# Editing a nanobody against a bacterial MBL fold metallo-hydrolase

The starting design was a 117-residue nanobody directed at a bacterial metallo-hydrolase of the metallo-β-lactamase (MBL) fold. All structures and binding changes described here were computed, and none was measured in the laboratory.

Target sequence: MLIECLPTGMFDSNCYIVYNNNEGIIIDAGVSTEEVMKVLDEKKIKIKYIVLTHVHIDHICHVDELREKTGAEVLVHENDSKKLLDPGLNGSGLYGQRMSFKAADRVLKDGDEISAGGINFEIIHTPGHSSGCICIKAENRLFTGDTLFKMARGRTDLGDGDEEEILFSIRNKLMTLDEKTIVYPGHGPATTIGAEKAYH

Starting nanobody: QVQLQESGGGLVQPGGSLRLSCAASGSISSNYIRGWYRQAPGKQREPVAISSFRGNTIYAEPVKGRFTISRDNAQNKVYLQMNSLKPEDTAVYYCWLGSYASPPESWGQGTQVTVSS

A model of the two together, with the target as the first chain:
Amino acid sequence: MLIECLPTGMFDSNCYIVYNNNEGIIIDAGVSTEEVMKVLDEKKIKIKYIVLTHVHIDHICHVDELREKTGAEVLVHENDSKKLLDPGLNGSGLYGQRMSFKAADRVLKDGDEISAGGINFEIIHTPGHSSGCICIKAENRLFTGDTLFKMARGRTDLGDGDEEEILFSIRNKLMTLDEKTIVYPGHGPATTIGAEKAYH
Amino acid sequence: QVQLQESGGGLVQPGGSLRLSCAASGSISSNYIRGWYRQAPGKQREPVAISSFRGNTIYAEPVKGRFTISRDNAQNKVYLQMNSLKPEDTAVYYCWLGSYASPPESWGQGTQVTVSS
């Protein structure tokens, strides 16, 4: 399993390309389509899915163009799915951008599994930063979006965020994972579950 | 809590320029985005310019090409250069720090900008 991190998204968001055998997924769509396509073309990667960790503008702002250029299906948790169409719910209105995006091709639920390039990806519903936040687990790797960061957690004061929910998600769903699990957050540098246990 | 203090507002004629400055009371960590909002009388507070830690910027459409946000991470300062000012730019301008993490944000007290002949 190979991972490319593009840390150049809107508000310095991370876009991850996770692949094996020249087939993979994209996690979040905040990085320009031009930059993403350059990596896909250079490494000869076919994208099966674009998986959105949550529907906030800095993680979705290029999703429609990226879907068109790759032919990939866009996946999002059912609780965030309708937010794609609504600038007030996806946060674009807060920043004067007022953007609406096409509906996801499929909705996800807790415990769903998807596969690409022989990699199995498990969906963990981790509400709190938004009601539809997910983490994506593959092997010893965890993509946490805006739920868990290195030495921090996602804000809960926007939209349908909830402080008690994010704490429950982190403590009961993430901190119970193997301590050597590598965490790839939606912003900032990688960490491990073991390193975060003492903080959270 | 980081405290923010704006300066550089005032009265200016149409077509003139002002430079706003915002000083933070402590270090601005890399997880903060920063920017300027404004509120005109009878209107909602609206974003003007936002910069990420890495320097990626977003401008509101009415100010594109006229306003420039910049920052000095070492001095914990954020600036807004406002050129070609118009009467519709009249507002209280607020310095703002936002974060994707908790705790989420801080606001300055505001500085008045008035563009009038």

Residues are numbered sequentially along each chain, without an antibody numbering scheme. The nanobody sat mainly on loops of the target. In CDR2, binder residues S52, F53, R54 and N56 gathered around target D12, while I50 and I58, with I33 from CDR1, lay against target F11. Framework residue P47 joined I50 on target Y95. In CDR3, binder Y100 and A101 rested on target F149, the backbone was hydrogen-bonded to target R153 and R155, and binder E105 formed a salt bridge with that same R155.

Each mutant carried one edit to the template, meaning the best design at that point, and was compared with it.

## 1. S52G

Binder S52, in CDR2, lay against target F11 and hydrogen-bonded to target D12. The edit S52G removed its side chain.

The mutant ranked worse and was set aside. It could not be placed reliably on the target, so its contacts were unknown. Glycine has no hydroxyl to offer a carboxylate and also loosens the backbone, and either change may have weakened the predicted hold on D12.

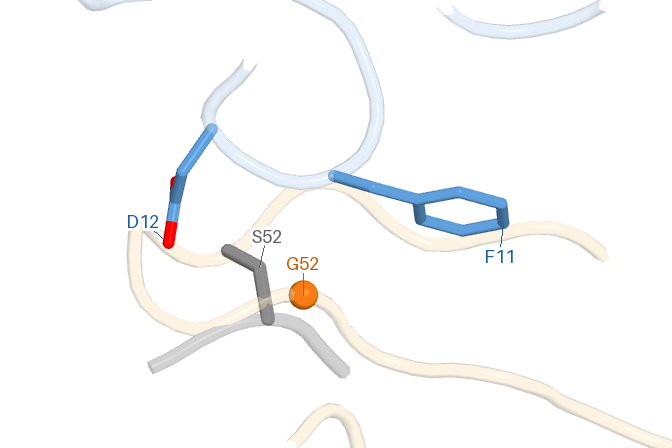
Close-up of S52G beside target F11 and D12, with the old side chain in gray, the new one in orange and target residues in blue. Here and below, any dashes link polar atoms that lie close in one sampled model; a bond that most other predictions lack is treated as absent in the text.

## 2. S52M

S52M replaced the same serine, between target F11 and D12, with a long hydrophobic residue.

Computed binding went down sharply, and no dependable binding geometry emerged. Methionine cannot donate the serine's hydrogen bond and probably crowded the site as well. Together with glycine, it suggested that this position needed a side chain both small and polar.

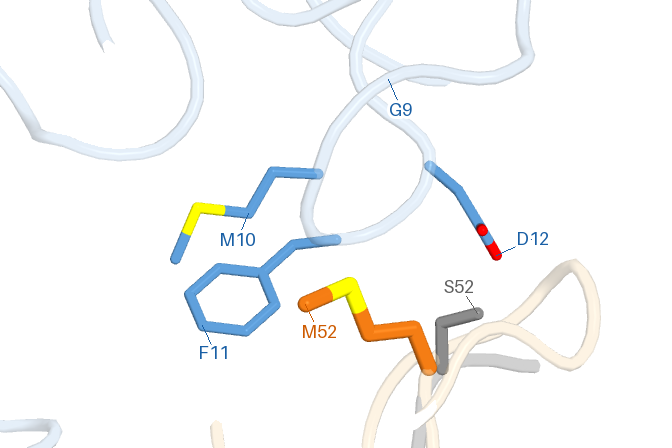
S52M laid onto the template's pose, with target G9, M10, F11 and D12.

## 3. R54V

Binder R54, also in CDR2, leaned on target P7 and D12 and hydrogen-bonded to D12 through its backbone. R54V substituted a short, branched side chain.

The edit was predicted to be deleterious, and the mutant's placement was uncertain. Valine retains the backbone groups of arginine, so the likelier cost was a shorter reach across P7 and D12.

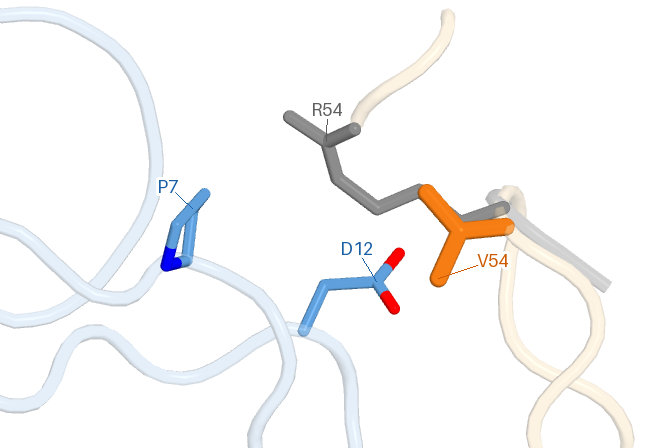
R54V beside target P7 and D12.

## 4. N56D

Binder N56 supplied another CDR2 hydrogen bond to target D12. N56D exchanged its amide for a carboxylate of nearly identical shape.

This was computed to be strongly unfavorable, and no trustworthy complex was obtained. The edit removed a hydrogen-bond donor and put a negative charge next to the negative D12, so repulsion probably replaced attraction.

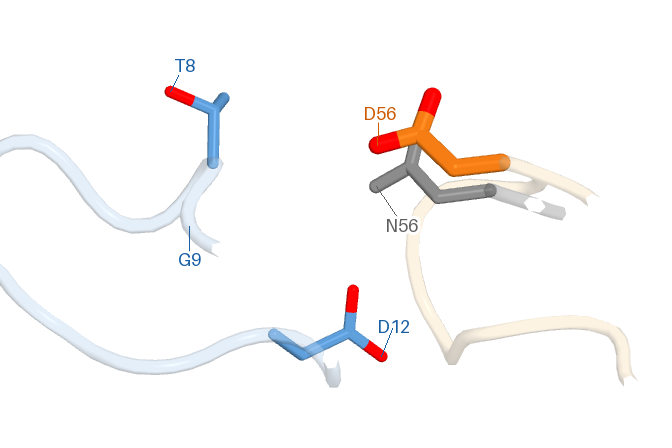
N56D with target T8, G9 and D12.

## 5. R54Y

R54Y put an uncharged aromatic residue in place of the arginine that covered target P7 and D12.

The edit was predicted to be neutral, and the template was retained. Tyrosine lay against both residues and kept the backbone hydrogen bond to D12. Positive charge therefore seemed dispensable here, even beside an aspartate, provided that a large side chain covered the same surface.

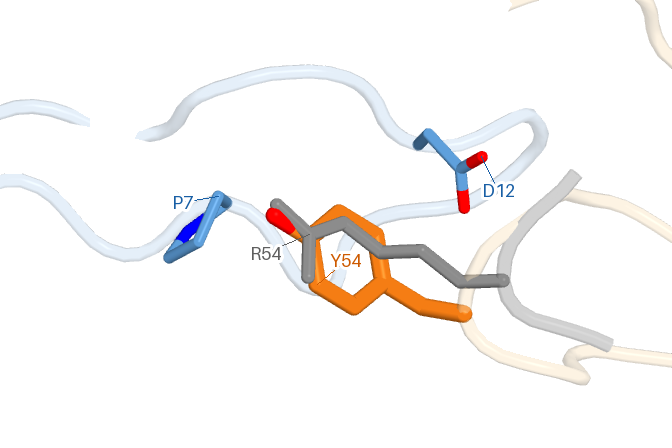
R54Y beside target P7 and D12.

## 6. R54L

R54L replaced the arginine over target P7 and D12 with leucine, an aliphatic residue longer than valine.

The mutant underperformed in silico and had no well-defined position on the target. Hydrophobicity alone was apparently insufficient. Arginine and tyrosine both extend farther and carry a flat group, which may fit against the proline ring better.

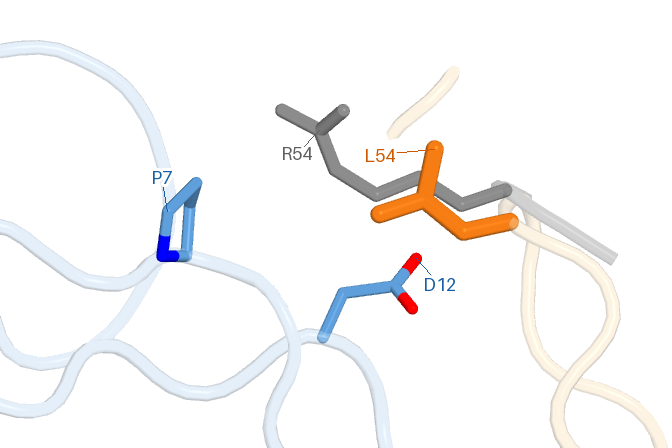
R54L beside target P7 and D12.

## 7. Y100G

Binder Y100, in CDR3, rested against target F149 and H187, and its backbone paired with that of target R155. Y100G deleted the whole side chain.

The mutant ranked far worse, with no reliable arrangement of the two chains. Glycine could in principle keep the backbone bond, but it offers no ring to the aromatic F149 and H187. The tyrosine probably anchored this part of CDR3.

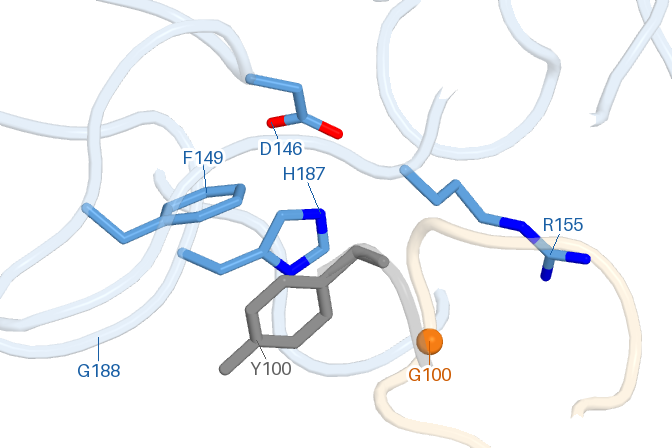
Y100G laid onto the template's pose, with target D146, F149, R155, H187 and G188.

## 8. R54E

R54E reversed the charge of the binder residue lying on target P7 and D12.

Computed binding went down, and the starting design remained the template. The model did not settle on a convincing complex. Repulsion from D12 may have contributed, but the uncharged valine and leucine had also fared worse, so insufficient reach could equally explain the result.

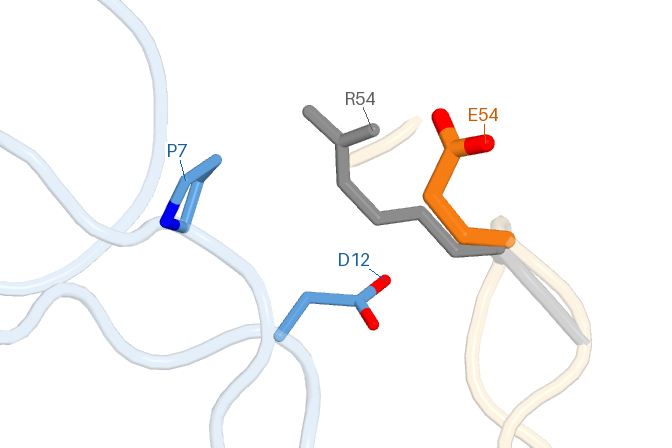
R54E beside target P7 and D12.

## 9. P103N

Binder P103, in CDR3, had no consistent contact with the target. P103N replaced its rigid ring with a polar side chain.

The edit was predicted to be strongly beneficial, and the mutant became the template. N103 made no persistent contact either. Elsewhere, binder S52 now pressed against target D12, while binder P104 left target R155 and D157. These changes did not account well for so large a gain. One possibility was that breaking up the two consecutive prolines let CDR3 take a more suitable shape.

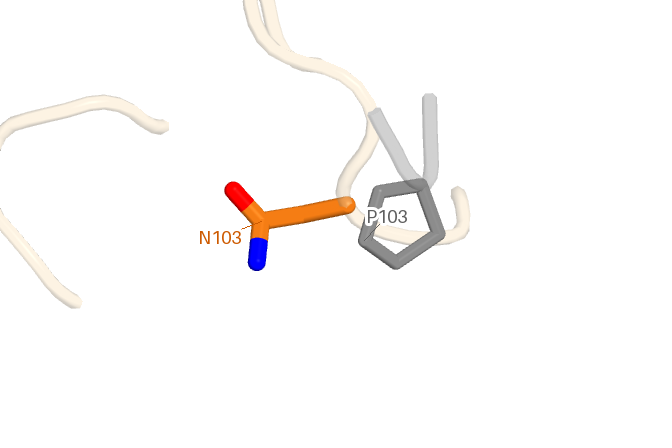
Close-up of P103N, with no target residue near enough to be drawn.

## 10. R54G

In the P103N template, binder R54 kept its contacts with target P7 and D12 and also hydrogen-bonded to the P7 backbone. R54G removed the side chain.

The mutant underperformed by a wide margin in silico and was discarded. Glycine preserved only the backbone bond to D12, and binder S52 lost its packing against that residue. The large side chain thus appeared both to cover P7 and to help seat the neighboring part of CDR2.

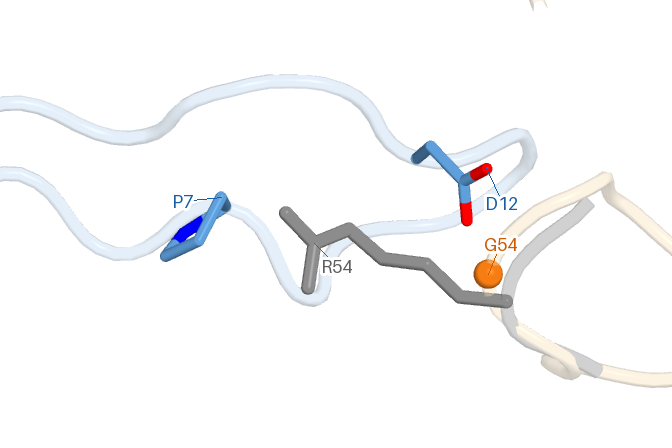
R54G in the P103N template, beside target P7 and D12.

## 11. A101R

Binder A101, in CDR3, touched target F149. A101R introduced a long, positively charged side chain.

The edit was computed to be unfavorable and was not kept. Arginine still met F149 and also reached target A152, so the contacts alone did not explain the decline. Its charge may have been poorly suited to a target loop already carrying K150, R153 and R155.

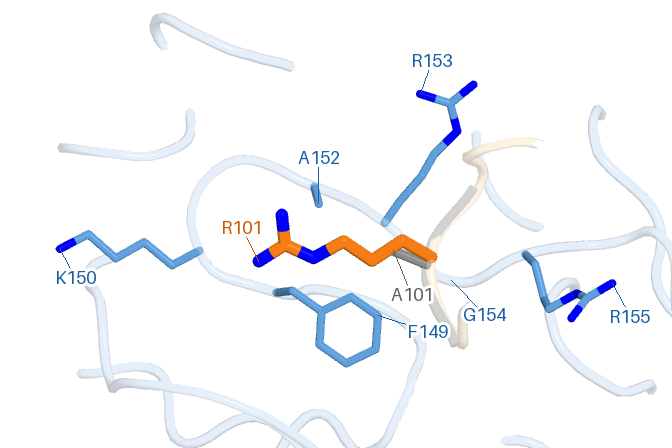
A101R with target F149, K150, A152, R153, G154 and R155.

## 12. I58V

In the template, binder I58 of CDR2 lay among target M10, F11, Y95 and Q97. I58V shortened it by one carbon.

The mutant ranked about the same, so isoleucine stayed. Valine lost Y95 but kept M10, F11 and Q97. A branched hydrophobic side chain of either size seemed adequate for this largely nonpolar patch.

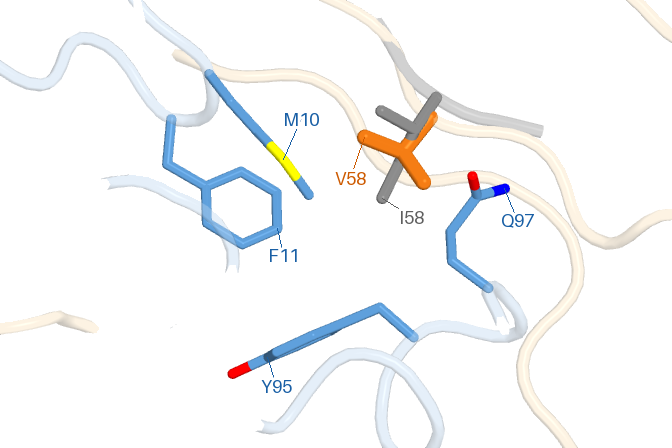
I58V with target M10, F11, Y95 and Q97.

## 13. F53R

Binder F53, in CDR2, engaged the target only through a backbone hydrogen bond to D12. F53R replaced its ring with a flexible, charged side chain.

Predicted binding fell steeply, and the mutant could not be positioned with confidence. The template's contacts gave no clear reason. The ring may have supported the shape of CDR2 and so kept the backbone facing D12.

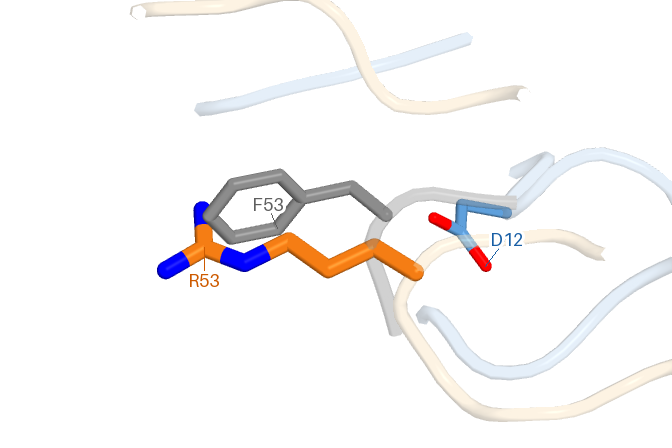
F53R beside target D12.

## 14. I50Y

Binder I50, at the start of CDR2, touched only target Y95 in the current template. I50Y introduced a larger, aromatic side chain.

The mutant outperformed the template in silico and replaced it, carrying both P103N and I50Y. Tyrosine contacted target F11 as well as Y95. Binder P47 and A60 also came against target G96, and the backbone of binder E61 hydrogen-bonded to that of G96. The ring probably filled the space between the two target aromatics more completely than isoleucine had.

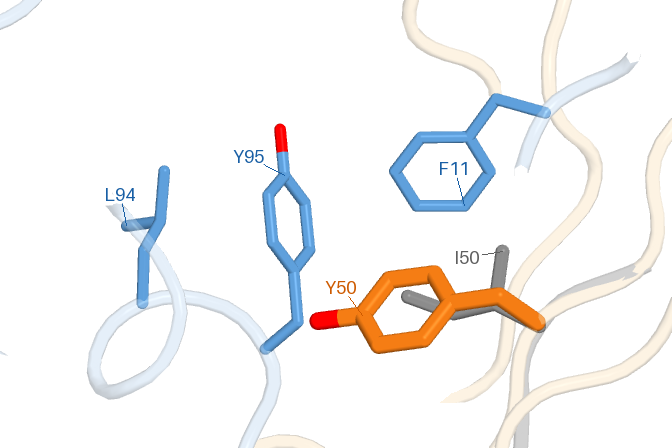
I50Y with target F11, L94 and Y95.

## 15. R54G with Y50 present

R54G was applied again, now to the template containing Y50. Binder R54 still lay on target P7 and D12, with hydrogen bonds to both.

The edit was predicted to be deleterious, though less severely than before, and arginine was retained. Again only its backbone bond to D12 survived. Binder S52 lost its packing on D12, and binder P47 left target G96. Y50 may have cushioned the loss, but it did not make up for the missing side chain.

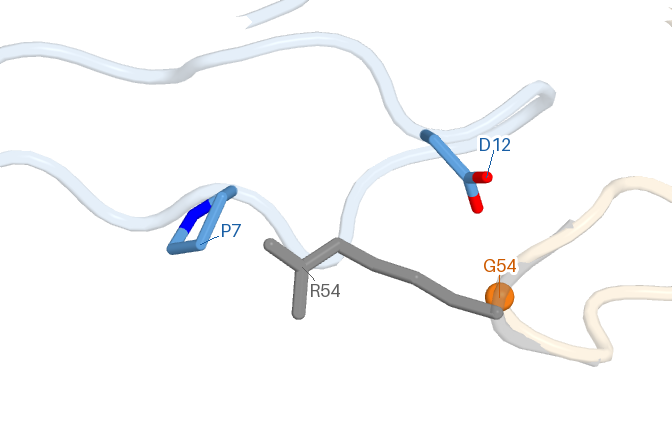
R54G in the template containing Y50, beside target P7 and D12.

## 16. P104G

Binder P104, in CDR3, had lacked a stable target contact since the P103N edit. P104G exchanged the most constrained residue for the most flexible one.

Computed binding went up, and the mutant became the template. The G104 backbone hydrogen-bonded to target D157. Binder N103 now lay against D157 too and hydrogen-bonded to the backbone of target T156. In exchange, binder A60 and E61 left target G96, and binder R54 lost its hydrogen bond to the target P7 backbone. Glycine, with a free backbone NH and little bulk, probably let CDR3 approach T156 and D157 in a way that proline could not.

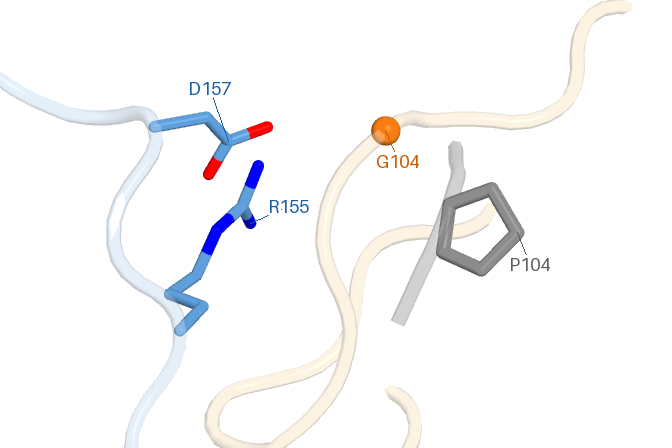
P104G with target R155 and D157, the previous binder laid onto the new pose.

## 17. F53Y

F53Y added a hydroxyl to the ring of binder F53, whose only link to the target was its backbone bond to D12.

Computed binding was essentially unchanged, and phenylalanine was kept. Tyrosine preserved that bond and added no contact. Set beside F53R, this suggested that the ring mattered, perhaps for the shape of the loop.

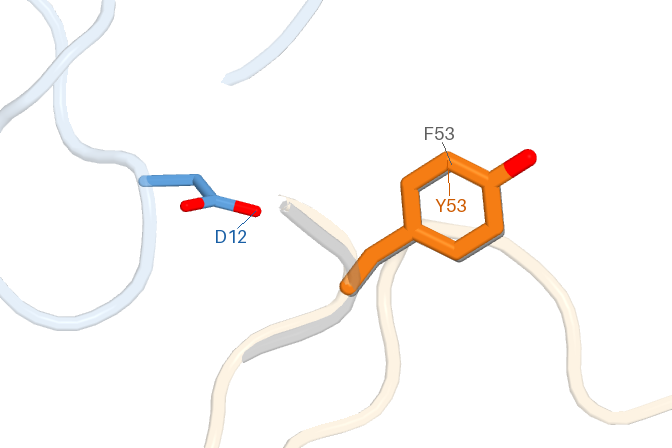
F53Y beside target D12.

## The final design and what the target favors

The best design combined P103N, I50Y and P104G. It ranked far better than the start, and its interface was predicted with confidence.

Final nanobody: QVQLQESGGGLVQPGGSLRLSCAASGSISSNYIRGWYRQAPGKQREPVAYSSFRGNTIYAEPVKGRFTISRDNAQNKVYLQMNSLKPEDTAVYYCWLGSYASNGESWGQGTQVTVSS

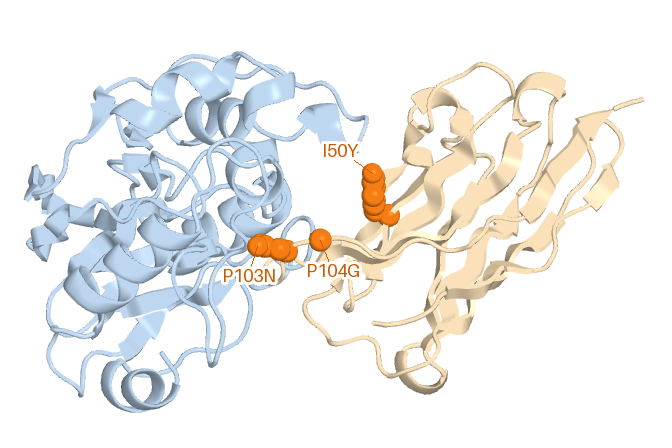
The final complex, with the target in pale blue, the binder in pale orange and the side chains that differ from the start as orange spheres.

Around target D12, the predictions favored a small hydrogen-bond donor at binder position 52, a neutral amide at 56, an aromatic ring at 53, and a large side chain such as arginine or tyrosine at 54. On the patch formed by target M10, F11 and Y95, they favored tyrosine at 50 and accepted isoleucine or valine at 58.

In CDR3, they favored tyrosine at 100 against target F149 and H187, with alanine beside it at 101. Asparagine at 103 and glycine at 104 were preferred to the original prolines and together engaged target T156 and D157. The changes to avoid, on these predictions, were acidic residues next to D12, glycine or methionine at 52, shorter side chains at 54, arginine at 53 or 101, and removal of the ring at 100.